Mutations at the interface of a nanobody and a bacterial response regulator

The starting design was a 124-residue nanobody (VHH), modelled against a response regulator transcription factor from the Terrabacteria group, possibly a single domain of that protein. All structures and binding outcomes described here were computed, and none was measured.

Target sequence: MTVESPVVTEPHIRLLIVDDHPAVRKGLTSLLNNEPDMEVIAAVGSGEEAVAAARTTTPDVVLMDVSMPGMGGIEATRQLASAHPGLRVVMLTSFGGHKRLHTALENGAVGYLVKDATPQEILRTLRYVARF

Starting nanobody: QVQLQESGGGLVQAGGSLRLSCATSTHLSSSYNMAWFRQAPGKEREFVAVLYGSDGSTDYANSVKNRFTISRDNAKNTVYLQMNSLKPEDTAVYYCAAGDEGESYVVFLPGANWGQGTQVTVSS

This is the structural model for those sequences.
């Protein structure tokens, strides 16, 4: 059932946001924390910080920006997936960025979201990712 | 809900070829993203190939590039994985997965829109 009991679940979805742009972090944090079934447990600006945060928190889902200085999103995804089996990493991309999806999938991501996706699409995708 | 059924696995000698099929119980629109993953014993599931619904393009894991080809036949609601020049390292259970329909997101998750898998065993 794609919407199996497609109710909004009451399990609290714990989210880690990773994006080097503060406005993206703030916007996503505000959107997601407004939902009764979601909590942004950390929002960090680099792949290095994401790897560190995952060691001390228990996220269910990571939103990972692809293009960041330093380690970058792809390498951070590889490290997170290797260190935390079952952690779901969704890449954040610009519109038209799906061509790099195969590299993300090869490194353990479960998919991507376009940063310009509607609030409805973002919420639906994250609930889907957390349940399955 | 999309139901997926893989078939075409089996035992094959190294260097050989095999074609896997992934049939759906419902009509597959050309905008669905389709992928193959595989899982060897004691290893995590790994990406093999993706066919993008938006423009029909394809991408592959480095380990299978130029040996495997993903394709689809919309009239038959079937996605294929043609596997050539098979190696013992290709031994795994192969899973077909459907992503959500849309241009703003693609998600492939175990257990949701995945088949039950088909075993491929490559002997040396």
């Amino acid at each position: 059932m794609t919407v199996e009991s497609p109710v909004v679940t009451e399990p609290h979805i714990r989210l880690l946001i990773v994006d080097d742009h503060p406005a993206v972090r703030k916007g996503l944090t505000s959107l997601l924390n407004n939902e009764p079934d979601m909590e942004v447990i950390a929002a960090v600006g680099s792949g290095e910080e994401a790897v560190a945060a995952a060691r001390t928190t228990t996220p269910d889902v990571v939103l990972m920006d692809v293009s960041m200085p330093g380690m970058g999103g792809i390498e951070a995804t590889r490290q997170l997936a290797s260190a935390h089996p079952g952690l779901r990493v969704v890449m954040l991309t610009s519109f038209g960025g799906h061509k790099r999806l195969h590299t993300a999938l090869e490194n353990g991501a479960v998919g991507y979201l376009v940063k310009d996706a509607t609030p409805q699409e973002i919420l639906r995708t994250l609930r889907y990712v957390a349940r399955f | 809900q999309v139901q997926l059924q893989e078939s075409g696995g089996g035992l094959v000698q190294a260097g050989g070829s095999l074609r896997l099929s992934c049939a759906t119980s419902t009509h597959l629109s050309s905008s669905y993203n389709m992928a193959w993953f595989r899982q060897a014993p004691g290893k995590e599931r790994e990406f093999v190939a993706v066919l993008y619904g938006s423009d029909g393009s394809t991408d592959y894991a480095n380990s299978v590039k130029n040996r495997f080809t993903i394709s689809r036949d919309n009239a038959k609601n079937t996605v294929y994985l043609q596997m050539n020049s098979l190696k013992p390292e290709d031994t795994a259970v192969y899973y077909c997965a459907a992503g959500d329909e849309g241009e703003s997101y693609v998600v492939f998750l175990p257990g949701a829109n995945w088949g039950q898998g088909t075993q491929v065993t490559v002997s040396s």

Numbering is sequential along each chain rather than by an antibody scheme, and residues belong to the nanobody unless marked as the target's. CDR3 lay along a target strand, with the backbones of S104, V106 and F108 hydrogen-bonded to those of target V114, Y112 and V110. Its side chains reached the helices on either side, one carrying target L101 and L105, the other target E121, R124, Y128 and V129. CDR2 and nearby framework residues met target H98, H102 and E106. The starting design served as the first lead.

1. The CDR3 mutations Y105V, V106W and L109V together left computed binding about unchanged. V105 stayed against target L113 but lacked the tyrosine's hydrogen bond to target R124, which formed a salt bridge with D100 instead. W106 extended to target L105 as F108 lost that contact, and V109 no longer reached target V110. Gains and losses may have cancelled, and the lead was retained.

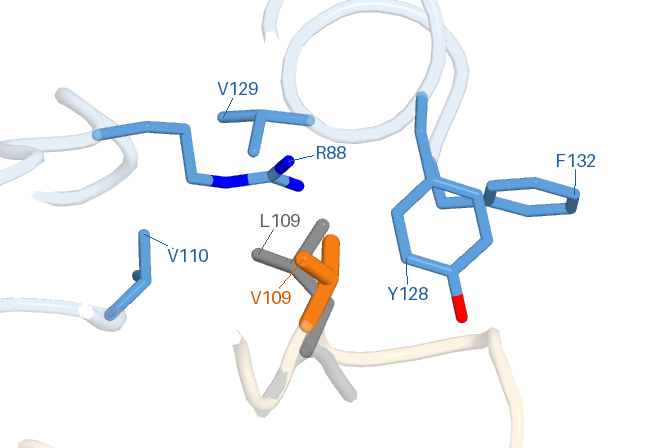
L109V near target V110, Y128, V129 and F132, with the old side chain in gray, the new one in orange and target residues in blue. Only one of the repeated predictions is pictured each time, with dashes for its possible hydrogen bonds; the text goes by what most predictions agree on, which may be fewer bonds.

2. D59T, in CDR2, was predicted to weaken binding and was not kept. The aspartate had rested against target H102 and hydrogen-bonded to it. The mutant could not be placed reliably on the target, so its contacts offered no explanation.

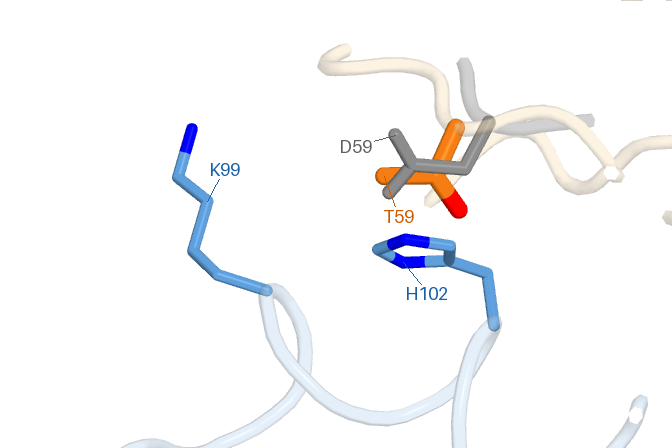
D59T beside target K99 and H102.

3. With S104R and V107I in CDR3, computed binding went up. Serine had hydrogen-bonded to target E121, whereas arginine formed salt bridges with target D116 and E121 and kept the backbone pairing. Valine had touched only target V129, while the longer isoleucine also reached target V90, G111, T125 and Y128. Both charge pairing and fuller hydrophobic packing plausibly contributed, and this design became the current lead.

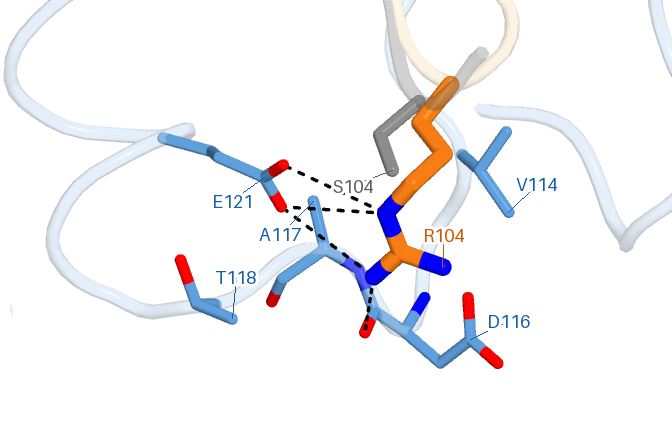
S104R among target V114, D116, A117 and E121.

4. Combining Y52F in CDR2 with R104Y in CDR3 gave a poorer predicted binder. F52 still lay against target H98 and L101, but had no hydroxyl to bond to the backbone of target H98. Y104 covered target D116 and E121 without the arginine's salt bridges. Either polar loss could have mattered, and neither mutation was kept.

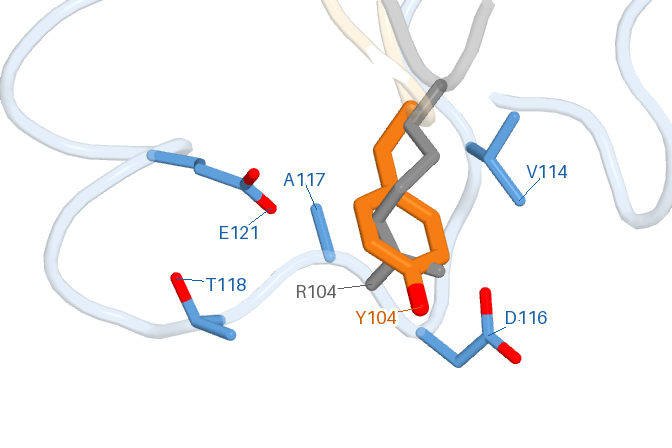
R104Y beside target V114, D116, A117 and E121.

5. V106I, in CDR3, was predicted to strengthen binding. Like valine, isoleucine contacted target L101 and Y112 and paired with the backbone of the latter. The extra carbon may have filled this hydrophobic site more snugly, although the unchanged contacts did not establish that. The mutation joined the current lead.

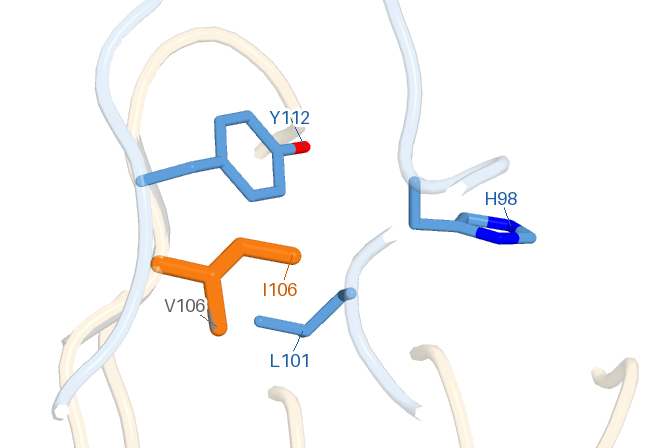
V106I near target H98, L101 and Y112.

6. S57D and D59T in CDR2, together with R104S in CDR3, made computed binding go down sharply. D57 retained the serine's hydrogen bond to target H98, while T59 touched target H102 without bonding to it. S104 kept the backbone pairing but gave up the salt bridges to target D116 and E121, a likely part of the cost. The current lead stood.

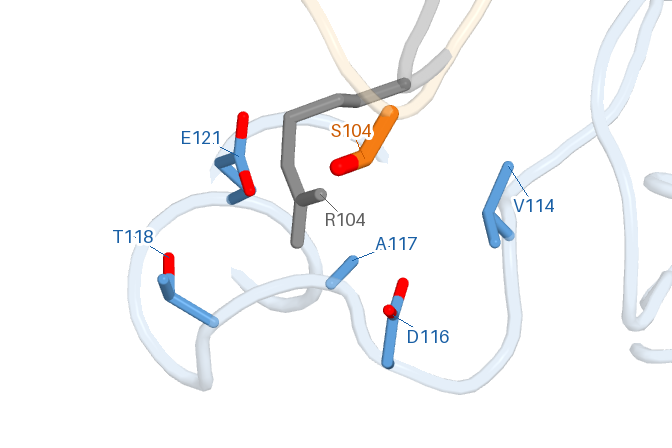
R104S near target V114, D116, A117 and E121.

7. Y52F in CDR2 with Y105F and F108Y in CDR3 was computed to be unfavorable and was dropped. F52 and F105 kept their predecessors' contacts, and Y108 added target L101 to the existing contact with target L105. In the framework, F47 and A61 lost touch with target H102 and E106, respectively. These small shifts did not clearly explain the decline.

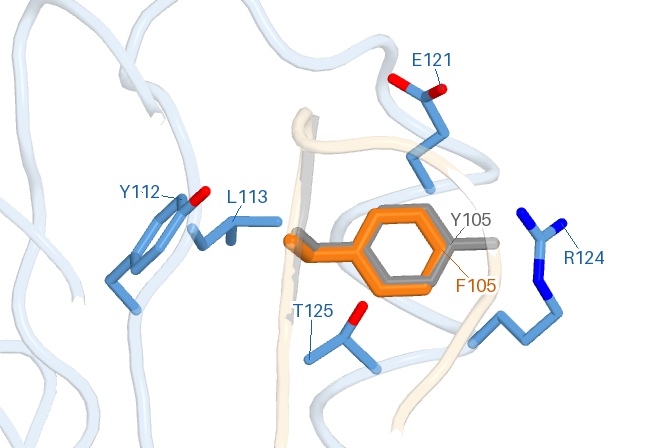
Y105F beside target L113, E121, R124 and T125.

8. Y52E in CDR2 with F108E and L109P in CDR3 was predicted to be very harmful. No dependable complex emerged, and the mutations were discarded. The glutamates replaced rings that had lain against target L101 and L105, and the proline replaced a leucine that had touched target V110, Y128, V129 and F132. Charge on a hydrophobic surface and a constrained loop backbone were both possible causes.

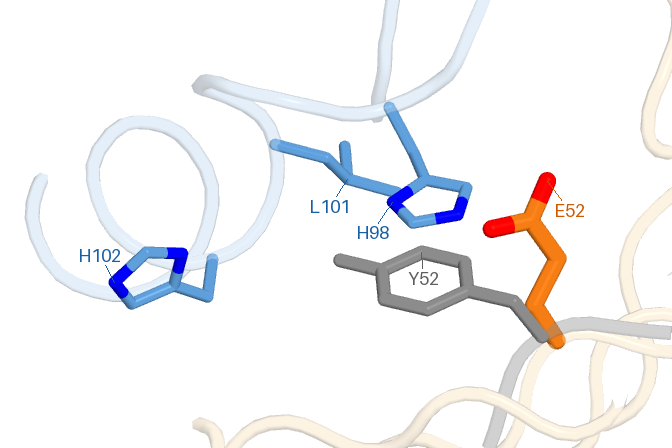
Y52E near target H98, L101 and H102, with the variant laid onto the earlier design's pose.

9. Computed binding went down with D55P in CDR2 and Y105E in CDR3, so the current lead was unchanged. Proline removed the aspartate's hydrogen bond to target H98 and only grazed that residue. E105 gained a salt bridge to target R124 and a hydrogen bond to target T125, but sat close to target E121. Repulsion there, or the lost CDR2 bond, may have outweighed the gains.

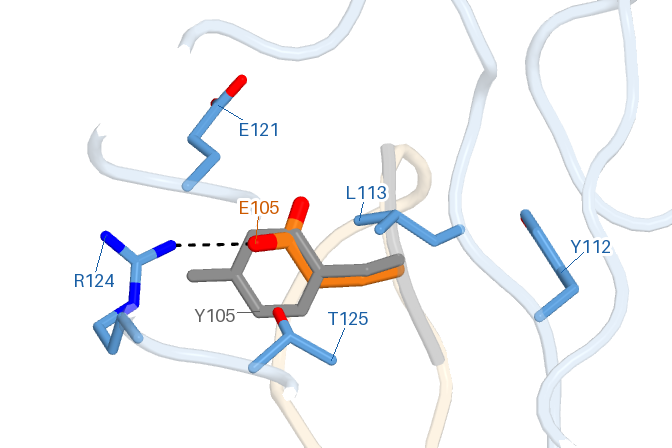
Y105E among target L113, E121, R124 and T125.

10. Y52T and D55Y in CDR2, with Y105N in CDR3, produced a much poorer predicted binder. T52 lost the tyrosine's contact with target L101 and scarcely reached target H98, and Y55 held no lasting contact. N105 hydrogen-bonded to the backbone of target V114, while R104 lost its bonds to the backbones of target V114 and D116. Both loops appeared to have loosened, and nothing was carried forward.

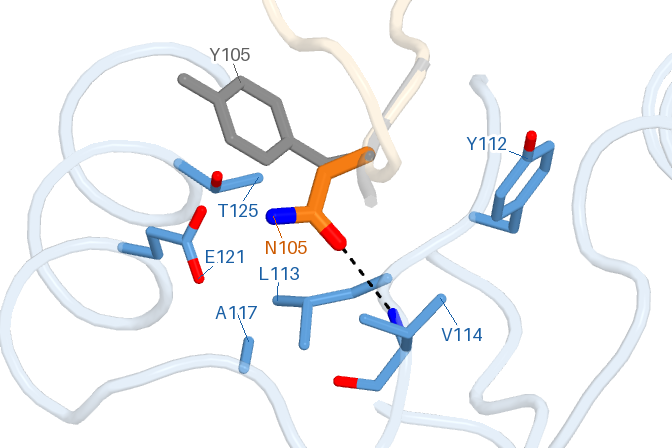
Y105N near target L113, V114, A117 and E121.

11. D59T in CDR2, with I106V and L109A in CDR3, was computed to be favorable, and this design became the current lead. T59 preserved the hydrogen bond to target H102, and V106 kept the isoleucine's contacts. A109 touched only target Y128, giving up target R88, V110, V129 and F132. Elsewhere, D100 gained a salt bridge to target R124, and framework E44 and N62 made new contacts with target P85 and E106, respectively. The smaller side chains may have let the nanobody settle differently. No single mutation could be credited, especially as earlier predictions had favored D59 and I106 when each position was changed alone.

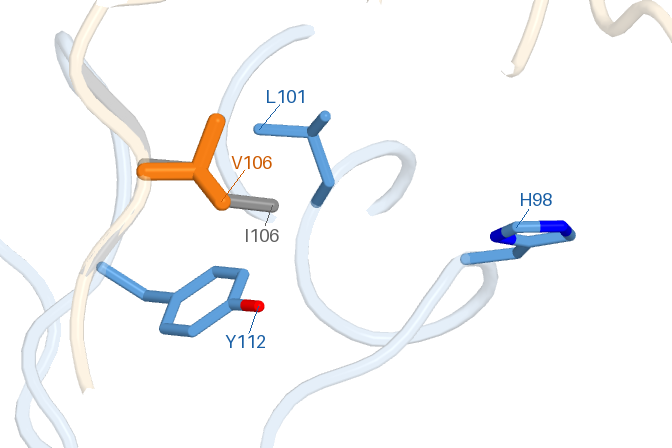
I106V near target H98, L101 and Y112.

12. The CDR3 pair I107L and P110G was predicted to weaken binding greatly and was not adopted. Leucine kept most of the isoleucine's contacts but missed target V90. Glycine lost the proline's contact with target R88, and D55 lost its hydrogen bond to target H98. A poorer fit at 107 or a more flexible loop could have been responsible.

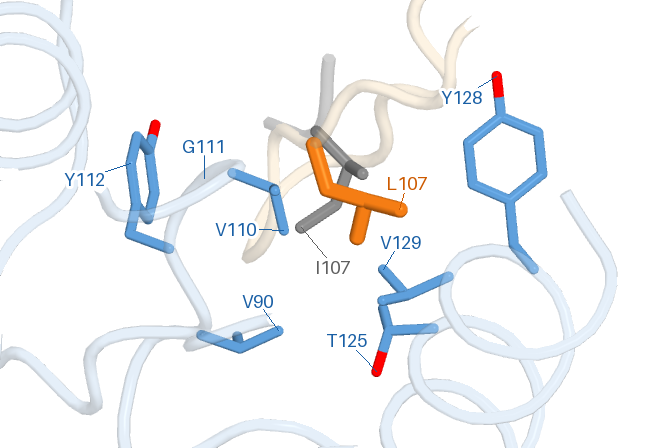
I107L among target V90, V110, G111, T125, Y128 and V129.

13. With S54R in CDR2 and I107Y and P110A in CDR3, computed binding fell steeply, and the current lead stood. The mutant had no trustworthy binding position. S54 had hydrogen-bonded to target H98, P110 had touched target R88, and I107 had filled the pocket between target V90 and V129. Tyrosine may have been too bulky for that pocket, but its effect was not isolated.

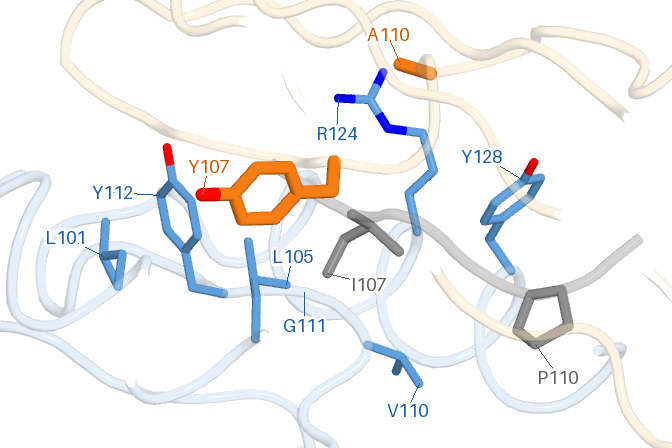
I107Y and P110A, shown with target L101, L105, V110, Y112, R124 and Y128.

14. R104K, in CDR3, was predicted to be harmless, with no clear gain, so arginine stayed. Lysine kept the backbone pairing with target V114 and formed a salt bridge to target D116, whereas the arginine in the current lead bridged to target E121. Either long, positive side chain appeared to suit this acidic patch.

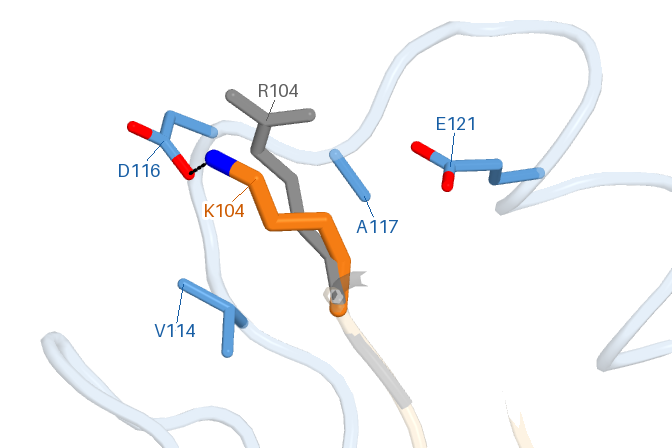
R104K beside target V114, D116, A117 and E121.

15. S54H in CDR2 with D100G in CDR3 was computed to be strongly unfavorable and was dropped. H54 kept the serine's hydrogen bond to target H98 and added packing against it. G100 lost both the salt bridge to target R124 and the contact with target Y128, a plausible source of the decline. T59 also lost its hydrogen bond to target H102.

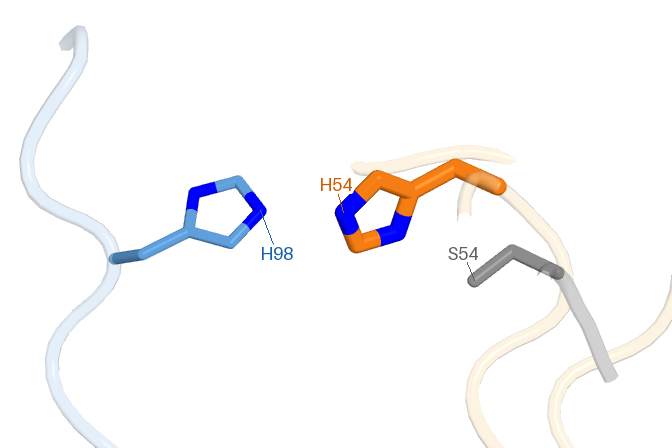
S54H beside target H98.

16. D100L, in CDR3, gave a far poorer predicted binder and was not kept. Leucine still touched target Y128 but could not form the salt bridge to target R124, and Y105 no longer lay against that arginine. This single mutation suggested that the acidic group mattered and that hydrophobic contact could not replace it.

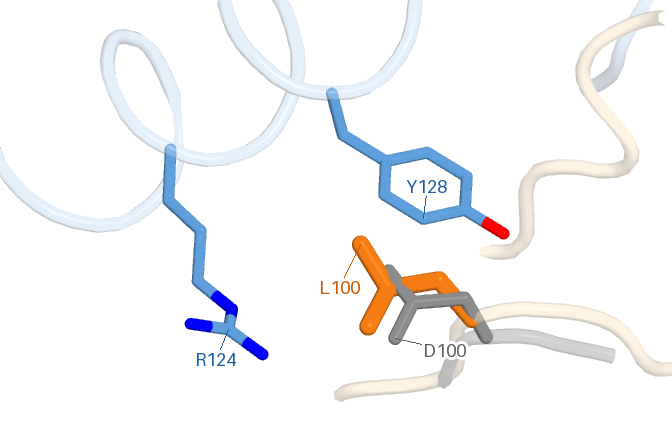
D100L near target R124 and Y128.

17. R104S, Y105F and A109R, all in CDR3, were together predicted to be very harmful, leaving the current lead in place. No reliable complex was obtained. The mutations removed the charge that had paired with target E121 and the hydroxyl available to bond to target R124, and replaced a small residue beside target Y128 with a large, charged one. Their separate effects could not be resolved.

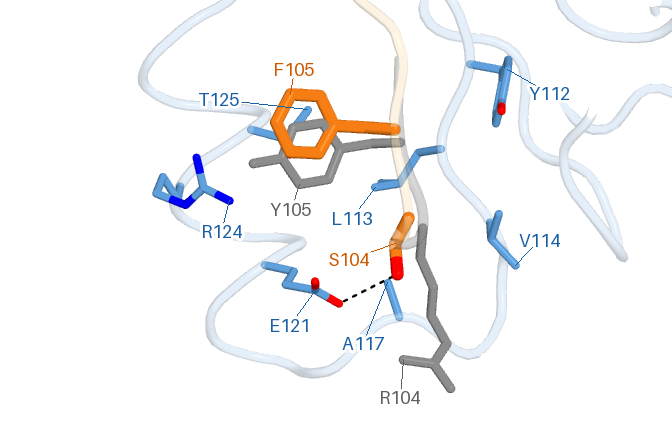
R104S and Y105F, shown with target L113, V114, E121 and R124.

18. Computed binding went down sharply with F108D in CDR3, which was discarded. The phenylalanine had covered target L101 and L105 while its backbone paired with target V110. The mutant could not be positioned with confidence, probably because a short, charged side chain was ill suited to that hydrophobic surface.

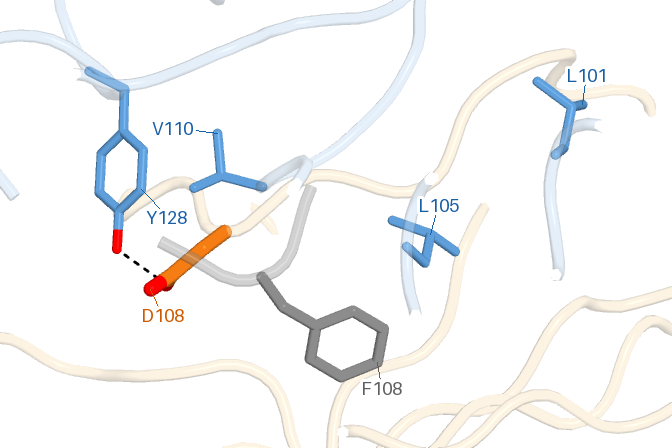
F108D near target L101, L105, V110 and Y128.

Design 11 was the best overall. It differed from the start by D59T, S104R, V107I and L109A, and was a far better predicted binder, with a confidently modelled interface.

Final nanobody: QVQLQESGGGLVQAGGSLRLSCATSTHLSSSYNMAWFRQAPGKEREFVAVLYGSDGSTTYANSVKNRFTISRDNAKNTVYLQMNSLKPEDTAVYYCAAGDEGERYVIFAPGANWGQGTQVTVSS

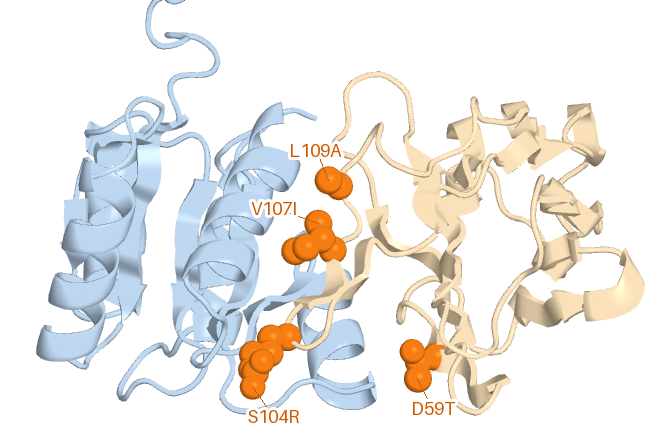
The whole final complex, with the target in pale blue, the nanobody in pale orange and side chains that differ from the start as orange spheres.

Overall, the predictions favored a CDR3 that paired its backbone with the target strand at positions 104, 106 and 108 and matched the surface on each side. They favored arginine or lysine at 104 for target D116 and E121, aspartate at 100 for target R124, and phenylalanine at 108 over target L101 and L105. Valine or isoleucine suited 106, and alanine sufficed at 109 in the final combination. Isoleucine at 107, tyrosine at 52 and 105, and proline at 110 were also favored, although these were only ever changed alongside other positions. In CDR2, small polar residues at 54, 55 and 59 bonded to target H98 and H102, with the value of T59 depending on its context.

The predictions argued most directly against an acidic residue at 108 and against losing the charge at 100. Combined mutations also cautioned against a neutral residue at 104, reshaping 107 and 110, or stripping CDR2 of its contacts with target H98.